The target is a heavy-metal-associated domain-containing protein from Verrucomicrobiota.

Target sequence: MMIEIEVYAPGLRAESRLLELRGQMDLIPQVRYKVDTHHELVYFELDEPTEVSMKDVMEVFTNIGLQPRLVGQVPEELV

Starting minibinder sequence: SRGRESFTIDGRTFYADYTATYLDDGTIIYDVTVYEENSKNTVAYTVEVKDVNGVLQMNREPVSSTDEDGSFDYEEIRRNLIPIFFKLQ

The two are predicted to dock like this:
Amino acid sequence: MMIEIEVYAPGLRAESRLLELRGQMDLIPQVRYKVDTHHELVYFELDEPTEVSMKDVMEVFTNIGLQPRLVGQVPEELV
Amino acid sequence: SRGRESFTIDGRTFYADYTATYLDDGTIIYDVTVYEENSKNTVAYTVEVKDVNGVLQMNREPVSSTDEDGSFDYEEIRRNLIPIFFKLQ
């Protein structure tokens, strides 16, 4: 089973932030992600079962100084 | 309240006309009509923004569309609306 999360991260398109995002994602390599740099959106894909929480996903951004915004609802599997 | 925002997709100019309804729990509901400059076709979205932690909810598909030719990229339109409506808070 695959869990999908969409996050808007204003400020992400800056080159230094994109590099920092990569560094954060290297720490949770089981999580796949795609970046839409133009819209500053990140799409995450998690395989169920997972130890990764919604907090862990949002901390990817707060650890690098961004204020993420969730698009949609928290997936039921992670409530 | 009412407003208009604009955005471009591949050199095509679009407008998003909206009305905002403020609910007692702090939720804002935007009724959005999107149209391309010089086009009669419209695409409607409902955007719900919850003030706690800035959660935005919107369907991936529009609520309705008059786009008979299928010329609108609905997902690209949605992706342009997301930053707009998060910023209006």
């Amino acid at each position: 089973m695959m869990i999908e999360i969409e996050v808007y991260a204003p400020g992400l398109r800056a080159e230094s932030r994109l590099l920092e995002l990569r560094g954060q994602m290297d720490l949770i390599p089981q999580v796949r992600y795609k970046v839409d740099t133009h819209h500053e959106l990140v799409y995450f894909e998690l395989d169920e079962p997972t130890e990764v929480s919604m907090k862990d996903v949002m901390e990817v951004f707060t650890n690098i100084g961004l204020q993420p915004r969730l698009v949609g609802q928290v997936p039921e599997e992670l409530v | 309240s009412r407003g208009r925002e604009s955005f471009t997709i591949d050199g095509r100019t679009f407008y998003a006309d909206y009305t905002a309804t403020y609910l007692d729990d702090g939720t804002i509901i935007y009724d959005v009509t999107v149209y391309e400059e010089n086009s009669k076709n419209t695409v409607a979205y409902t955007v719900e923004v919850k003030d706690v932690n800035g959660v935005l909810q919107m369907n991936r598909e529009p609520v309705s569309s008059t786009d008979e030719d299928g010329s609108f990229d609905y997902e690209e339109i949605r992706r342009n609306l997301i930053p707009i409506f998060f910023k209006l808070q």

Every structure and binding outcome here is computed, and none has been measured.

When P83A is introduced into the starting binder, the first baseline, the predicted complex is weaker. Binder P83 sits in the helix and rests against target Y8. Alanine still reaches Y8, but probably offers the aromatic ring less nonpolar surface than proline does. P83 stays.

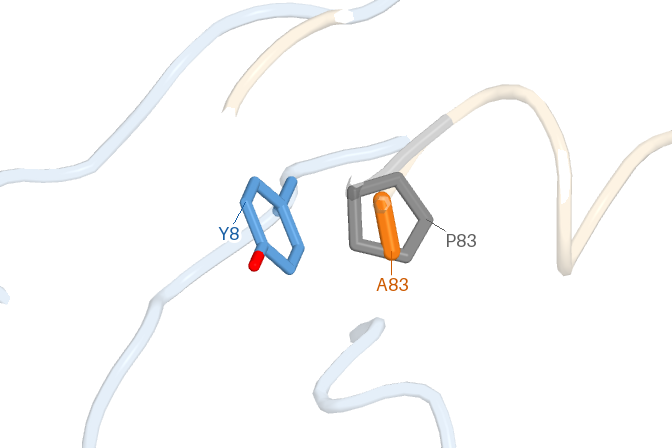
Binder P83A beside target Y8, with the old side chain in gray, the new one in orange and the target in blue. The close-ups each come from a single predicted structure, whose polar contacts are dashed; some don't hold up in repeat predictions, and the text doesn't count them.

The E76Q/I82L mutant is predicted to bind less tightly than the baseline and is dropped. Both replacements lie in the helix. Glutamine keeps the hydrogen bond to target H39, while leucine holds target Y8 and L41 but loses isoleucine's contact with V71. Binder Q57 also leaves target G72. Poorer packing is a plausible cause, though the two replacements cannot be judged separately.

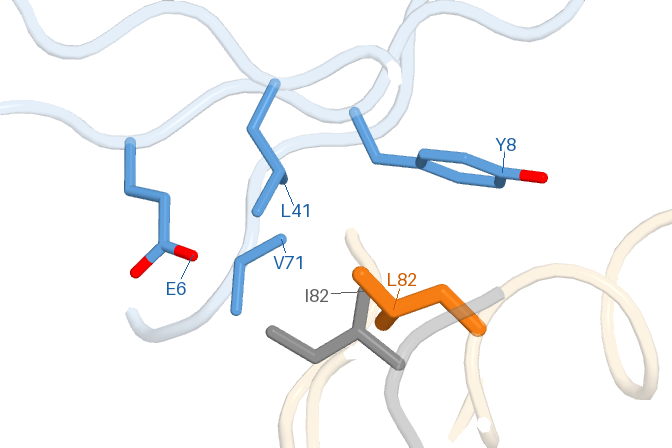
Binder I82L with target E6, Y8, L41 and V71.

For I82W, predicted affinity declines sharply from the baseline. Tryptophan touches target Y8 and V71 but not L41. Binder F86 picks up target P10, and binder N80 loses its hydrogen bond to target H39. The indole may be too bulky for the space isoleucine fills, disturbing how the helix sits. I82 stays.

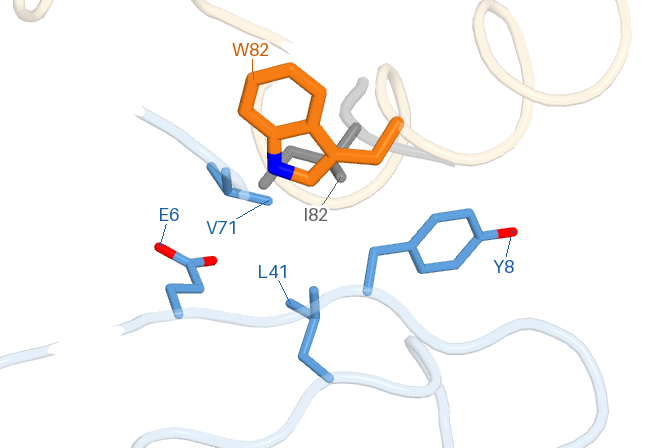
Binder I82W with target E6, Y8, L41 and V71.

With V55K, the binder's modelled hold on the target is looser. V55, in the binder's fifth strand, packs against target L70, whereas lysine only grazes L70 and G72. A flexible, charged side chain appears to be a poor substitute for a compact hydrophobic one here, and the mutant is set aside.

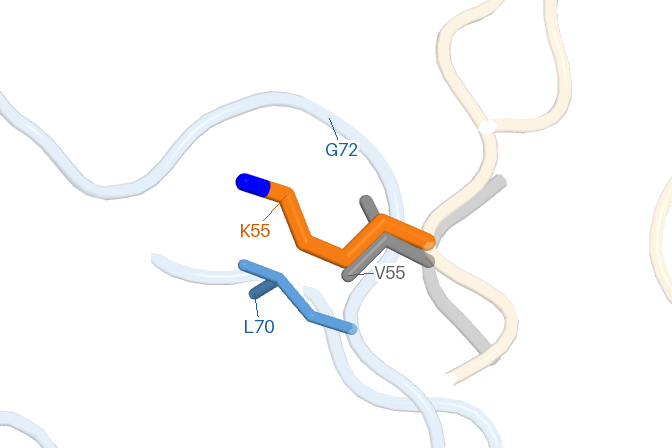
Binder V55K with target L70 and G72.

When F86I is introduced, the predicted complex is weaker. From the binder's helix, F86 lies against target Y8, R69 and V71. Isoleucine keeps Y8 and R69 but loses V71, which suggests that it lacks the reach and flat surface of the ring. F86 stays.

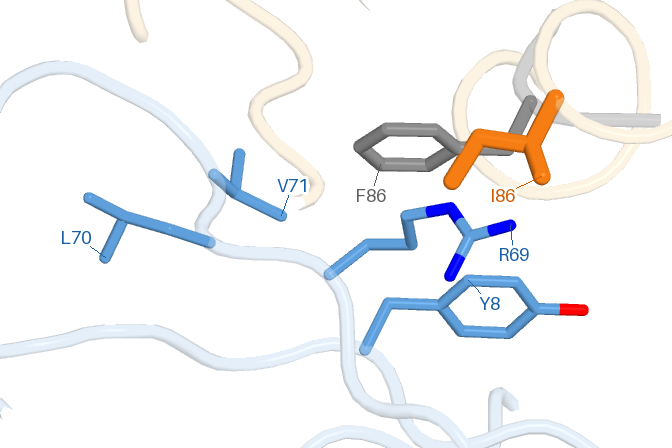
Binder F86I with target Y8, R69, L70 and V71.

The V55I mutant is predicted to bind more tightly and becomes the baseline. Isoleucine packs against target L70 as valine does, but the contacts along the strand rearrange. Binder L56 now touches target R69, binder Q57 moves from target G72 and Q73 to L70, and binder M58 gains a backbone hydrogen bond to L70, while L56 gives up its bond to G72. The extra carbon may settle the strand into a better pairing with the target.

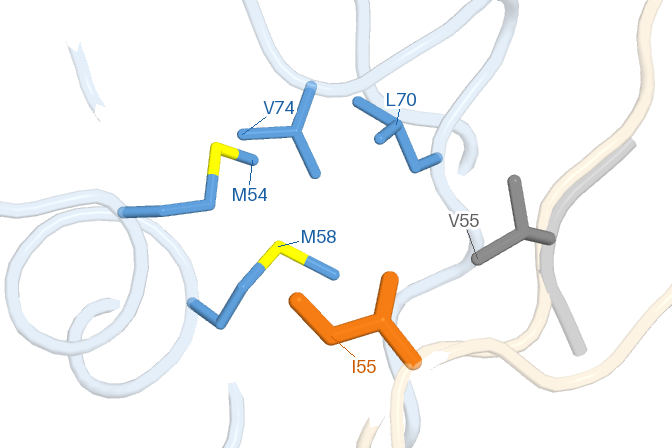
Binder V55I, with the old binder laid onto the new pose, near target M54, M58, L70 and V74.

For P83A on this new baseline, predicted affinity falls steeply. Alanine again keeps the contact with target Y8, but the strand contacts that came with V55I disappear. Binder L56 bonds to target G72 once more, binder Q57 hydrogen-bonds to target Q73, and binder F86 gains contact with target V71. The helix and strand seem coupled, so the larger penalty may reflect undoing the improved pairing. Proline is retained.

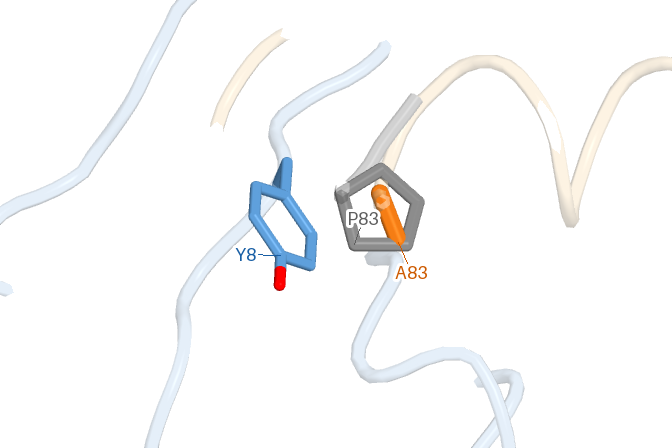
Binder P83A with target Y8.

With P62R, the modelled hold is tighter, and the replacement joins the baseline. Neither residue at this fifth-strand position makes a lasting contact with the target, but binder I55 gains packing against target M58. Proline restricts the backbone and lacks an amide hydrogen, so replacing it may help indirectly by relaxing the strand.

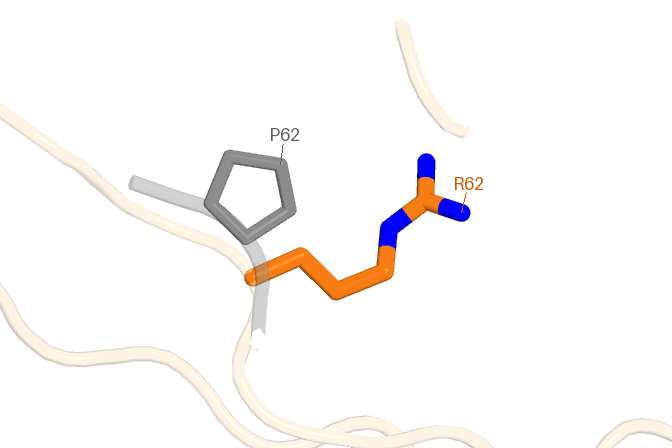
Binder P62R, with no target residue near enough to be drawn.

When L56E/Q57V is introduced, the predicted complex is weaker. Glutamate keeps the packing against target R69 and the backbone bond to target L70, and adds a salt bridge to R69. Valine touches L70 as glutamine does, but binder I55 loses its contact there. That loss may outweigh the new charge pair, although neither replacement can be singled out. Both are dropped.

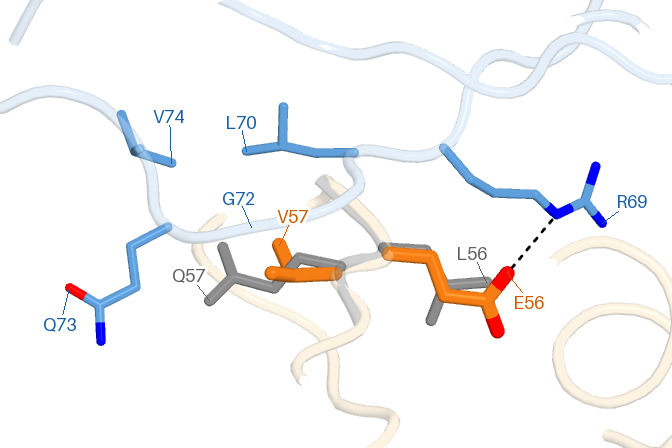
Binder L56E/Q57V with target R69, L70, G72, Q73 and V74.

The S39G/V47I mutant is predicted to bind more tightly than the baseline, and both replacements are carried forward. Binder position 39 is in a loop and 47 is in the fourth strand, and neither consistently touches the target before or after. Binder N80 gains a hydrogen bond to target H39, while binder N59 loses its packing against target G72. The effect appears indirect, and the contacts do not show which replacement matters.

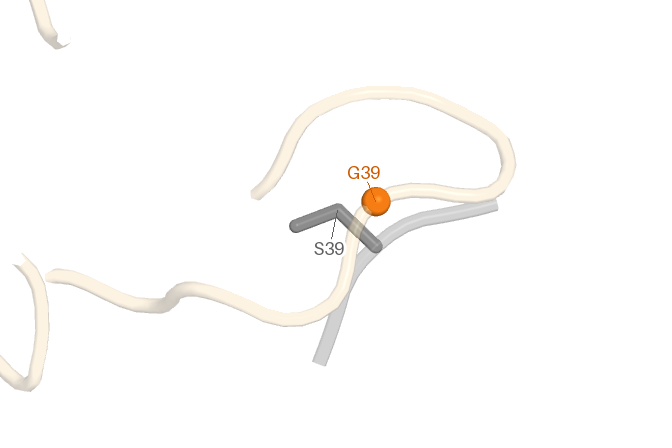
Binder S39G, with no target residue near enough to be drawn.

For binder M58I, predicted affinity drops far below the baseline. Isoleucine preserves this strand position's backbone bonds to target L70 and G72 and adds contact with V71. Binder N59 returns to target G72, but the bond from binder N80 to target H39 is lost. Methionine's flexible, unbranched chain may fit in a way that isoleucine cannot, despite the added contacts. M58 stays.

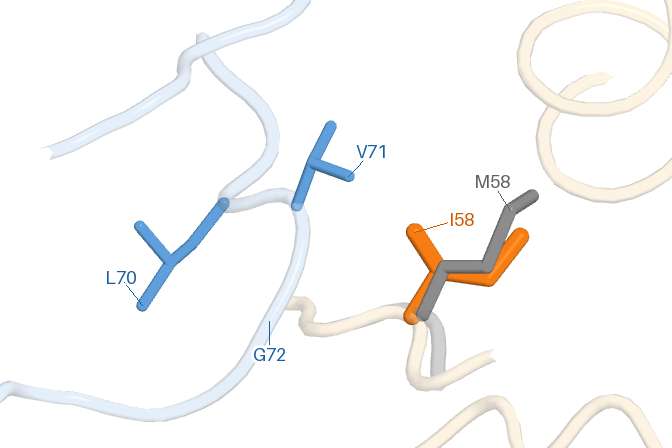
Binder M58I with target L70, V71 and G72.

With M58L/F86E, the modelled hold is much looser. Leucine keeps the backbone bonds and adds packing against target R69. Glutamate still touches target Y8 and R69 and forms a salt bridge with the latter. Along the helix, however, binder R79 loses its salt bridge to target D36, and binder N80 its bond to target H39. Branching at 58, charge in place of a ring at 86, or both could be responsible. Neither is kept.

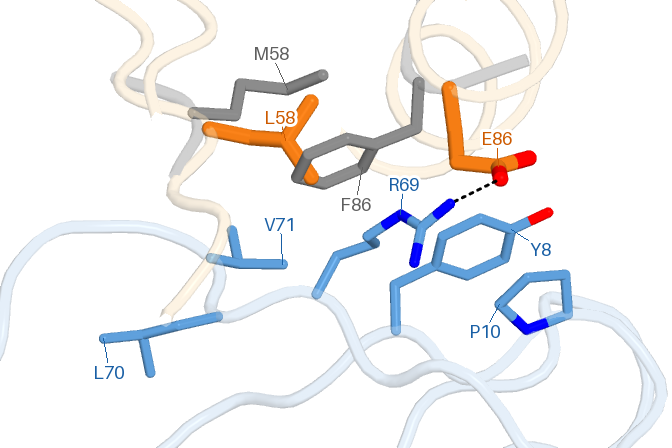
Binder M58L/F86E with target Y8, P10, R69, L70 and V71.

When N59I is introduced, the predicted complex is about as tight as before. In the binder's fifth strand, asparagine only brushes target G72 and Q73, while isoleucine packs against Q73. Nonpolar contact with this polar loop residue seems to be worth little, and the baseline keeps N59.

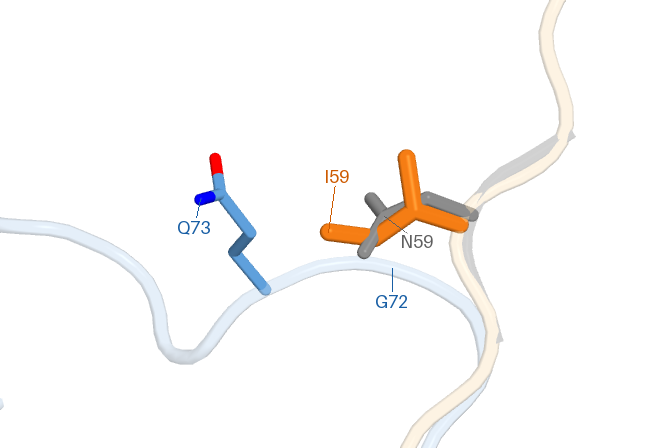
Binder N59I with target G72 and Q73.

The I82F mutant is predicted to bind far less tightly than the baseline and is dropped. Where isoleucine meets target Y8, L41 and V71, phenylalanine retains only V71, and binder N80 again loses its bond to target H39. As with tryptophan, the likely problem is a large, rigid ring in a site suited to a smaller aliphatic group.

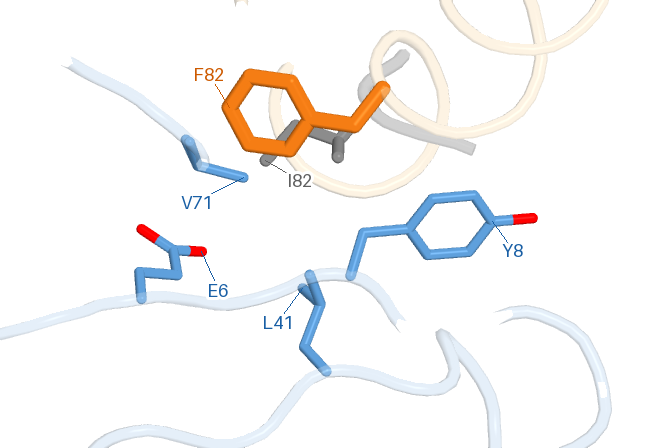
Binder I82F with target E6, Y8, L41 and V71.

For K87H, predicted affinity shows no real departure from the baseline. Lysine and histidine both barely reach target Y8 from the binder's helix, so the position probably contributes little with either. K87 stays.

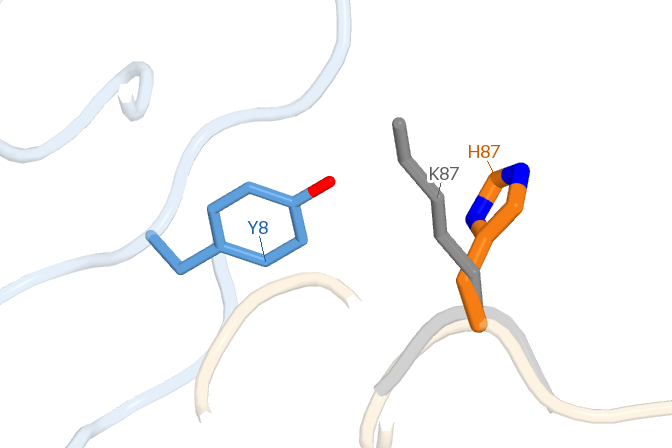
Binder K87H with target Y8.

With L56S, the modelled hold is neither appreciably tighter nor looser. Serine loses leucine's packing against target R69 but keeps the backbone bond to target L70, suggesting that the main chain matters most at this strand position. The baseline keeps L56.

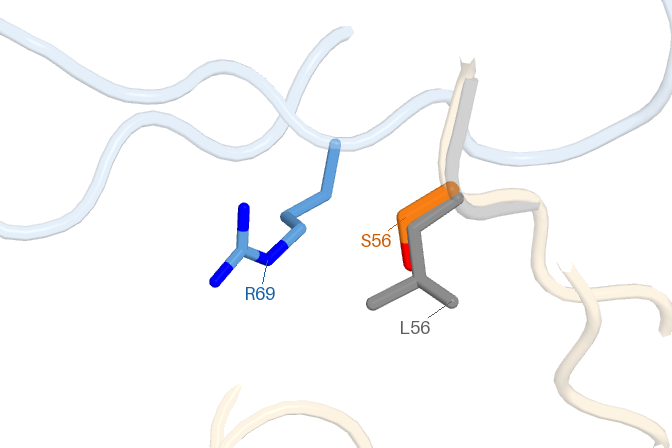
Binder L56S with target R69.

The best design overall is S39G/V47I/V55I/P62R. It is predicted to bind far better than the starting binder, and its interface is modelled with confidence.

Final binder sequence: SRGRESFTIDGRTFYADYTATYLDDGTIIYDVTVYEENGKNTVAYTIEVKDVNGILQMNRERVSSTDEDGSFDYEEIRRNLIPIFFKLQ

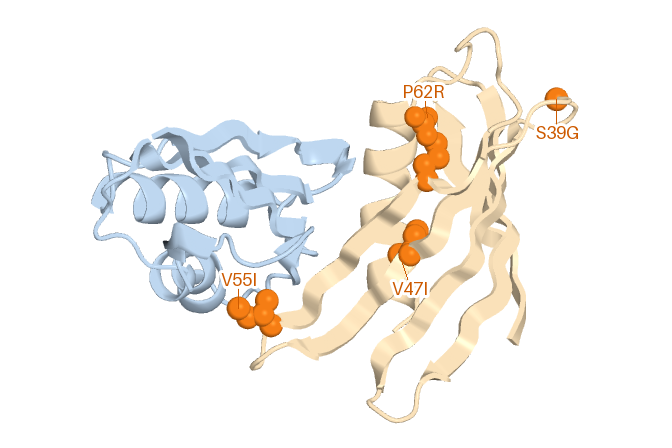
The whole final complex, with the target in pale blue, the binder in pale orange and the side chains that differ from the start as orange spheres.

The predictions favor a binder that pairs a strand with the target's backbone and lays a helix over target Y8, L41 and V71. On the strand, binder L56 and M58 make backbone bonds to target L70, with M58 also bonding to G72, while binder I55 and Q57 pack against L70. Position 55 does best with a hydrophobic side chain, isoleucine ahead of valine and lysine behind both. Methionine is preferred to isoleucine at 58, whereas 56 tolerates serine and 59 tolerates isoleucine.

On the helix, the predictions favor isoleucine at 82 against target Y8, L41 and V71, proline at 83 against Y8, and phenylalanine at 86 across Y8 and R69. Polar contacts border this patch: binder R78 and R79 form salt bridges with target E6 and D36 respectively, and binder E76 and N80 hydrogen-bond to target H39, though none of these binder residues is tested alone. Away from direct contact, P62R and the S39G/V47I pair also improve predicted binding.

The models argue against aromatic rings at binder position 82, alanine at 83 and isoleucine at 86. They also give no support to adding glutamate opposite target R69: both double mutants that do so form the salt bridge, yet are predicted to bind more weakly.